# Shaping a nanobody to the helix and strand of a HicB family protein

A phenylalanine, set in a helix among alanines, was the only aromatic residue at the target site. Acidic residues lay along the same helix, and a nearby strand offered backbone groups for hydrogen bonding. The target was a predicted nuclease of the RNase H fold, HicB family, from Opitutus sp. GAS368, or possibly one domain of it. The binder was a 125-residue nanobody.

Target sequence: MRQVVIYPGEDDQWVAVCTSLPGCISQGRTKDEAVTNTREAVVAFIEALVEDKLPVPPEKSETHVVVV

Starting nanobody: QVQLQESGGGTVQPGGSLKLSCSAAPERIDSFNLVGWFRQAPGQEREFVAGIIRVAGRTYYADSVKGRFTISRDNAMNAVYLQMNSVKAEDTAVYYCAATLYFYRDFKPEYFSYWGQGTQVTVSS

Folding the sequences together gives this model.
């Protein structure tokens, strides 16, 4: 289970970030495409960590959005 | 606006070596999830040569360059390098550095948001 944050990016793209996997960021032409691409990216990102014998960060917490 | 700058191109004899460099500004080169080298010979499509993924440091190579070329990253020097060894006439091309903020496991040109202007590598006797 991984939480993903979605927001509009450049060039009419949507950006999706998996907050528990630093650097796991994807895009798509629609929100749904960005989610689909992120789902694939999460799997591939974790596989890369495992292949290189690096720790896989757990999903530990709720994502919160705040104004600063 | 991010700018990628290649350097190190030139003429090299068959069997020789050449080292290409890529840097970025104002962002650092190590801020991109993927950095790759592509090349384009006259009359051909731009093709993948080598790439590096930030998170794992894993490197990828086109079959045509495996064992001859090495991609590396030096964060202290703010650079990604392509070491070209045992070069062949078919390595003659314009070499492009490309980068993207997004994570992908492969290196298709359409994934890359930023491209350098290219540096010519010519392999000739």

Binding was never measured: every structure and outcome here came from computational prediction. Residues are numbered sequentially along each chain, without an antibody numbering scheme.

In the starting model, the nanobody's CDR1 loop reached target Gly23 through Asn33. CDR2 met the helix, with Val55 against that phenylalanine, Phe45, and Arg58 paired with Glu51 and Asp52. CDR3 spanned helix and strand through Tyr102, Phe103, Tyr104 and Arg105. Each candidate below carried substitutions in the nanobody and was compared with the best design so far.

## CDR2 and CDR1

The substitution p.Gly57Ser outperformed the starting design in silico by a large margin. Gly57 had made no lasting contact, whereas Ser57 formed a backbone hydrogen bond to target Asp52. In CDR3, Tyr102 gained a hydrogen bond to target Gln27 but left Val15, and the Phe103 backbone bonded to target Ser26. Replacing a flexible glycine may have steadied the loop. Ser57 was carried forward.

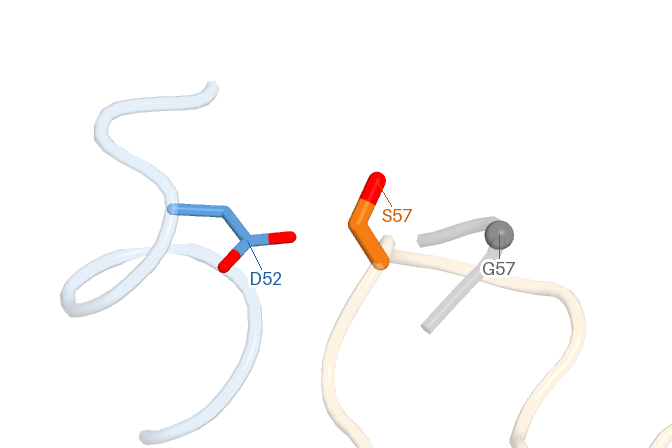
The p.Gly57Ser substitution beside target Asp52, with the old side chain in gray, the new one in orange and target residues in blue. These views use one predicted model apiece and draw its polar contacts as dashes; a bond that most other predictions lack is treated as absent in the text.

A candidate with p.Val55Ile underperformed in silico and was dropped. Isoleucine lay against target Phe45 and Leu49 just as valine had, but Ala56 lost target Ala48, and the hydrogen bonds from Ser57 to Asp52 and Tyr102 to Gln27 disappeared. The extra carbon probably nudged the loop out of place.

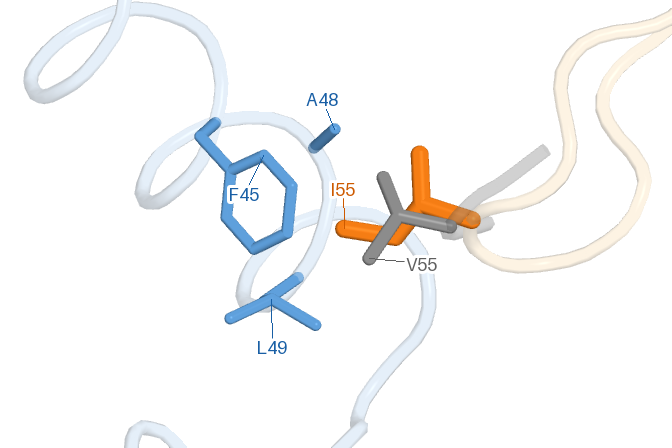
The p.Val55Ile substitution with target Phe45, Ala48 and Leu49.

Together, p.Asn33Ser and p.Ser57Asn were predicted to be strongly deleterious. The shorter Ser33 only grazed target Gly23, whose backbone Asn33 had hydrogen bonded, and Asn57 had no stable partner. Arg58 gained a salt bridge to target Asp52, but Phe103 lost its bond to Ser26. Either substitution could have caused the decline, and neither was kept.

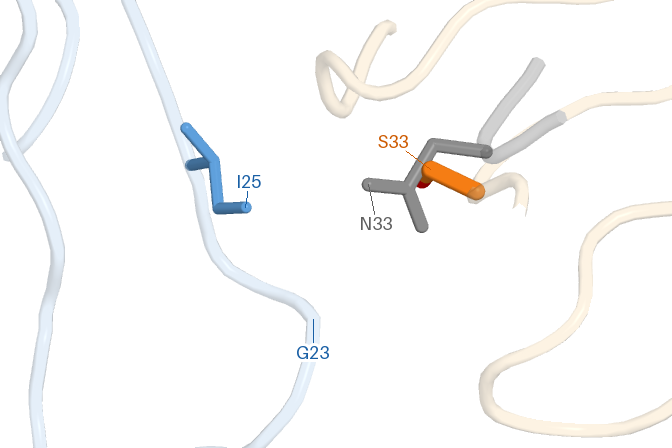
The p.Asn33Ser substitution with target Gly23 and Ile25.

## Along the helix

The pair p.Tyr104Ile and p.Arg105Lys underperformed badly in silico. Tyr104 had hydrogen bonded to the backbone of target Gln27, and Arg105 had rested on target Glu40 and Ala44. The candidate could not be placed reliably on the target, so its contacts were unknown. Losing the ring or the guanidinium group might have been responsible, and both original residues stayed.

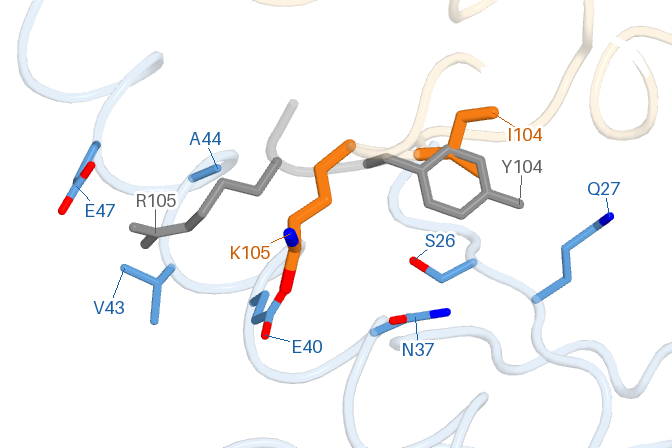
The p.Tyr104Ile and p.Arg105Lys substitutions with target residues including Gln27, Asn37, Glu40 and Ala44.

For p.Ala56Ile, the prediction was strongly deleterious. Ala56 had fitted against target Ala48 and Asp52, while isoleucine lay on Phe45 and Leu49, the patch used by Val55. Val55 then lost Leu49, and Ser57 lost its backbone bond to Asp52. The bulkier residue apparently competed with its neighbor, so alanine was retained.

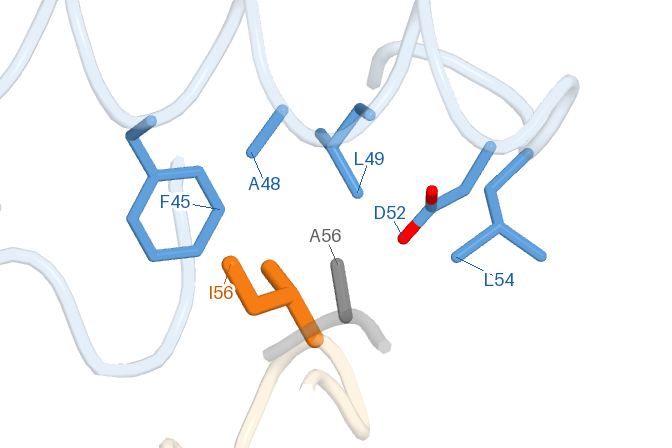
The p.Ala56Ile substitution with target Phe45, Ala48, Leu49, Asp52 and Leu54.

The substitution p.Arg58Lys was predicted to be beneficial. Both side chains formed a salt bridge with target Glu51, but arginine leaned on Ala48, whereas lysine lay along Glu51 itself. The slimmer cation may have fitted this acidic stretch more easily. This candidate became the best design so far.

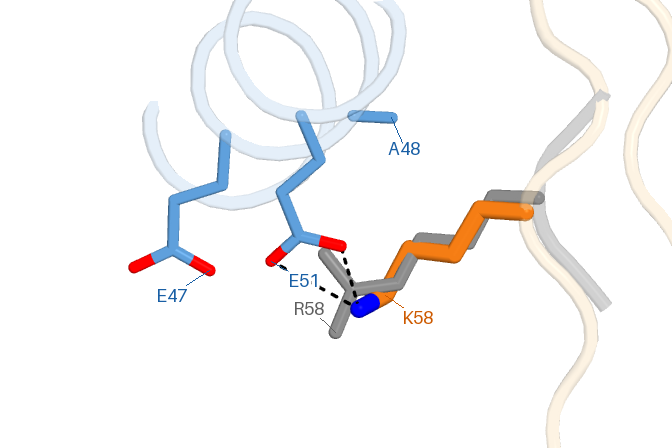
The p.Arg58Lys substitution with target Glu47, Ala48 and Glu51.

## The strand and its surroundings

Combining p.Asn33Phe with p.Phe103Leu produced a candidate that underperformed severely in silico. Asn33 had bonded to the backbone of target Gly23. Phe103 had bonded through its own backbone to target Ile25 and Ser26, with its ring against Ala41, Ala44 and Phe45. No trustworthy complex emerged, and the pair was discarded. A phenyl ring cannot replace asparagine's hydrogen bond, but the effects of the two substitutions could not be separated.

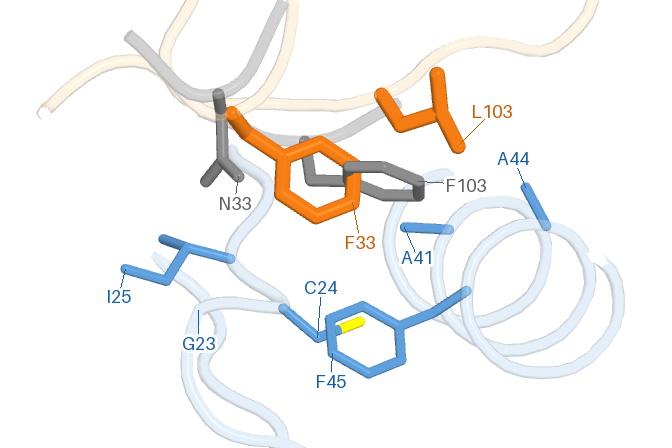
The p.Asn33Phe and p.Phe103Leu substitutions with target Gly23, Ile25, Ala41, Ala44 and Phe45.

On its own, p.Tyr102Phe was predicted to be neutral. Removing the hydroxyl cost a hydrogen bond to target Gln27, but the ring stayed on Ile25, Ser26 and Gln27 and also reached Val15. The added packing may have offset the lost bond. The best design so far was unchanged.

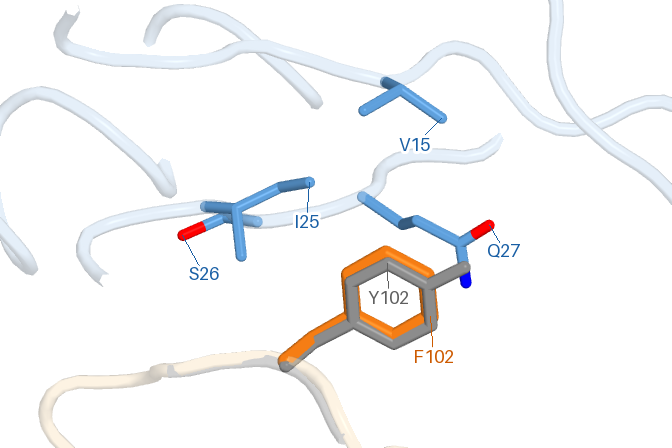
The p.Tyr102Phe substitution with target Val15, Ile25, Ser26 and Gln27.

When p.Tyr102Phe was joined by p.Tyr104Phe, the candidate outperformed the best design so far in silico. Phe102 made the same contacts as in the previous candidate. Tyr104 had touched target Ser26 and Asn37 and bonded to the Gln27 backbone, whereas Phe104 simply rested on Gln27 and Asn37. Binder Asp106 came close to the similarly charged target Glu40. Since p.Tyr102Phe alone had been neutral, the gain pointed to p.Tyr104Phe, at least in this pairing, though the contacts did not clearly explain it. Both substitutions were carried forward.

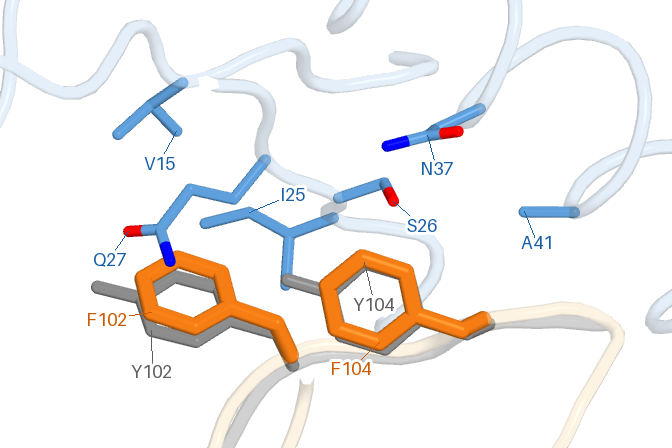
The p.Tyr102Phe and p.Tyr104Phe substitutions with target Val15, Ile25, Ser26, Gln27 and Asn37.

The substitution p.Phe103Ile made little difference in silico and was not adopted. Isoleucine kept the backbone bonds to target Ile25 and Ser26 and the packing on Ala41 and Phe45, although both it and Arg105 lost touch with Ala44. An aromatic ring therefore seemed dispensable here.

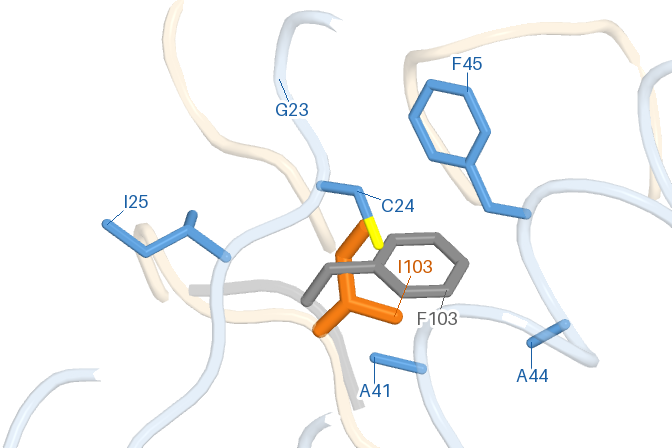
The p.Phe103Ile substitution with target Ile25, Ala41, Ala44 and Phe45.

The candidate carrying p.Phe102Asn fell far behind in silico and was rejected. Phe102 had covered target Val15, Ile25, Ser26 and Gln27, but with asparagine the model found no dependable binding position. A small polar amide was probably a poor cover for this partly hydrophobic strand surface.

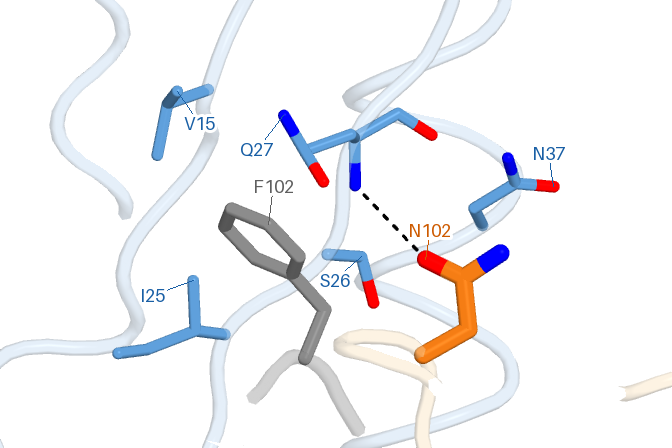
The p.Phe102Asn substitution with target Val15, Ile25, Ser26 and Gln27.

A neutral effect was predicted for p.Leu101Ile. Either side chain merely brushed target Ile25, so moving the branch point presumably mattered little. Leucine remained.

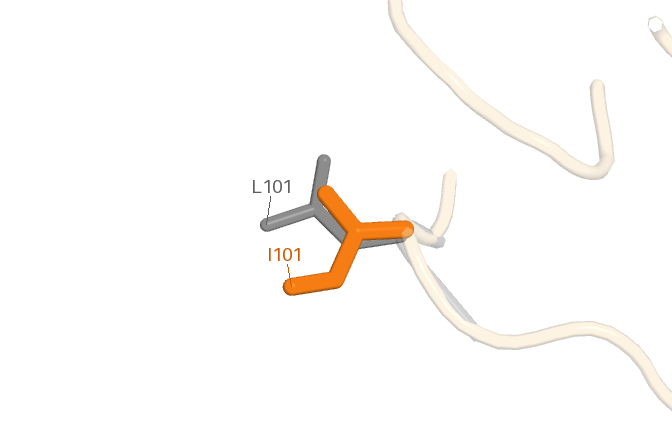
The p.Leu101Ile substitution, with no target residue near enough to be drawn.

## Across CDR2 and CDR3

With p.Ser57Lys, the candidate performed about as well in silico as the best design so far. Ser57 had by then been bonding to target Asp52 through its side chain as well as its backbone. Lysine preserved only the backbone bond, while Arg105 gained a salt bridge to target Glu40. This suggested that the backbone interaction mattered more than the hydroxyl. Serine was kept.

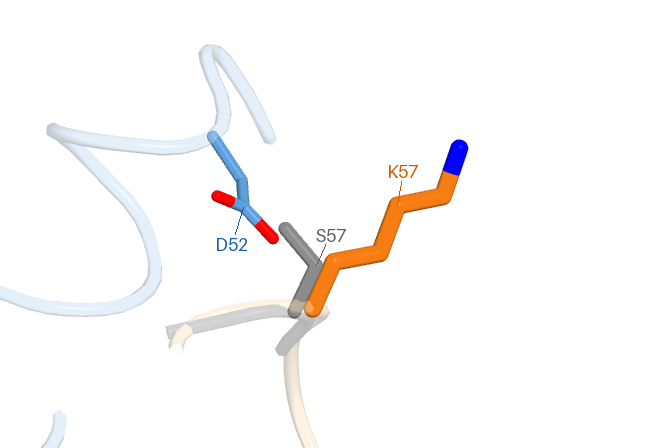
The p.Ser57Lys substitution beside target Asp52.

The substitution p.Phe104Met was predicted to be highly deleterious and was set aside. Phe104 had lain against target Gln27 and Asn37, whereas the methionine candidate gave no reliable arrangement of the complex. A flexible chain may have been unable to replace a flat, rigid ring against these amides.

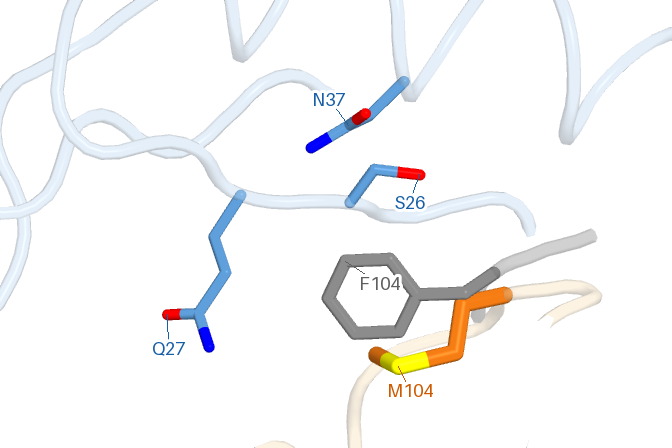
The p.Phe104Met substitution with target Ser26, Gln27 and Asn37.

The combination of p.Val55Ile and p.Phe103Val underperformed in silico. Ile55 again matched valine's contacts with target Phe45 and Leu49. Val103 held the backbone bonds to the strand but packed only on Ala41, giving up Ala44 and Phe45, and Asp106 moved away from target Glu40. Because p.Val55Ile had already been deleterious alone, the cost of the smaller residue at 103 remained uncertain. Neither was retained.

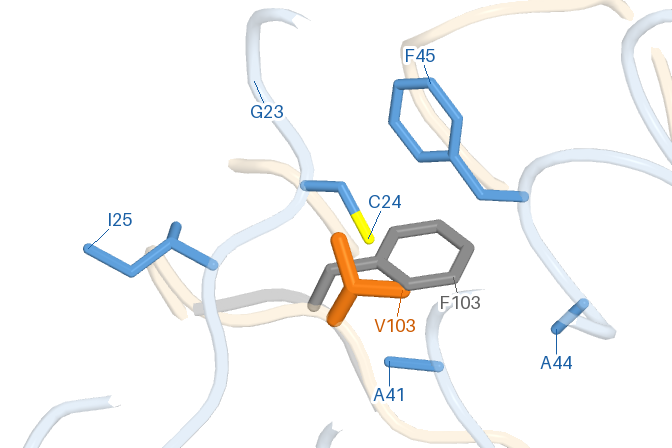
The p.Phe103Val substitution with target Ile25, Ala41, Ala44 and Phe45.

Pairing p.Leu101Tyr with p.Phe102Leu was predicted to be deleterious. Tyr101, like leucine before it, hardly reached target Ile25. Leu102 kept Ile25 and Gln27 but lost Val15 and Ser26. Reduced coverage of the strand was a plausible cause, although an effect of Tyr101 could not be excluded. The pair was not kept.

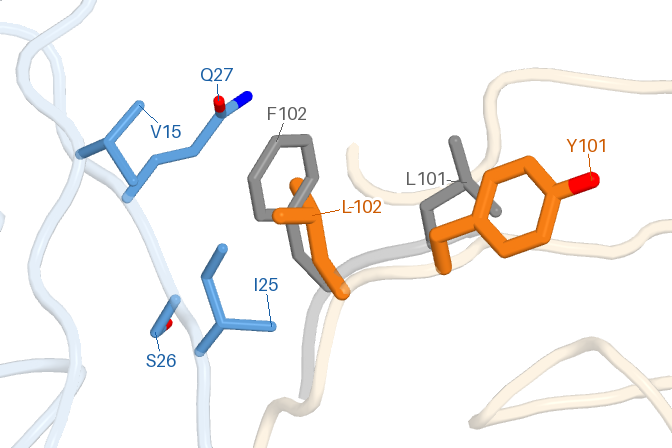
The p.Leu101Tyr and p.Phe102Leu substitutions with target Val15, Ile25, Ser26 and Gln27.

## What the target asks of a binder

The best design overall carried p.Gly57Ser, p.Arg58Lys, p.Tyr102Phe and p.Tyr104Phe. It far outperformed the starting nanobody in silico, and its interface was predicted with confidence.

Final nanobody: QVQLQESGGGTVQPGGSLKLSCSAAPERIDSFNLVGWFRQAPGQEREFVAGIIRVASKTYYADSVKGRFTISRDNAMNAVYLQMNSVKAEDTAVYYCAATLFFFRDFKPEYFSYWGQGTQVTVSS

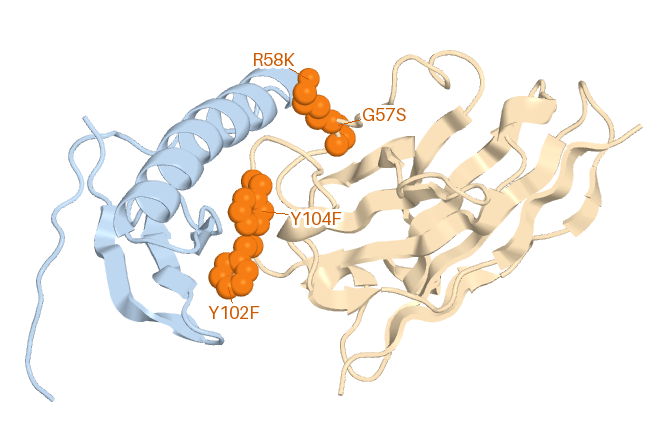
The final complex, with the target in pale blue, the nanobody in pale orange and side chains that differ from the start as orange spheres.

In CDR3, the predictions favored aromatic rings at binder positions 102 and 104: phenylalanine or tyrosine at 102 over the target strand, and preferably phenylalanine at 104 against Gln27 and Asn37. Between them, position 103 bonded to the strand through its backbone and suited phenylalanine or isoleucine, both of which reached target Ala41 and Phe45.

In CDR2, they favored compact Val55 and Ala56 against the helix, serine or lysine at 57 with a backbone bond to target Asp52, and lysine at 58 opposite Glu51. Binder Asn33 and Arg105 appeared worth keeping, although each was changed only alongside another residue.

The predictions argued against extra bulk at 55 or 56, a return to glycine at 57, a small polar residue at 102, and giving up the ring at 104.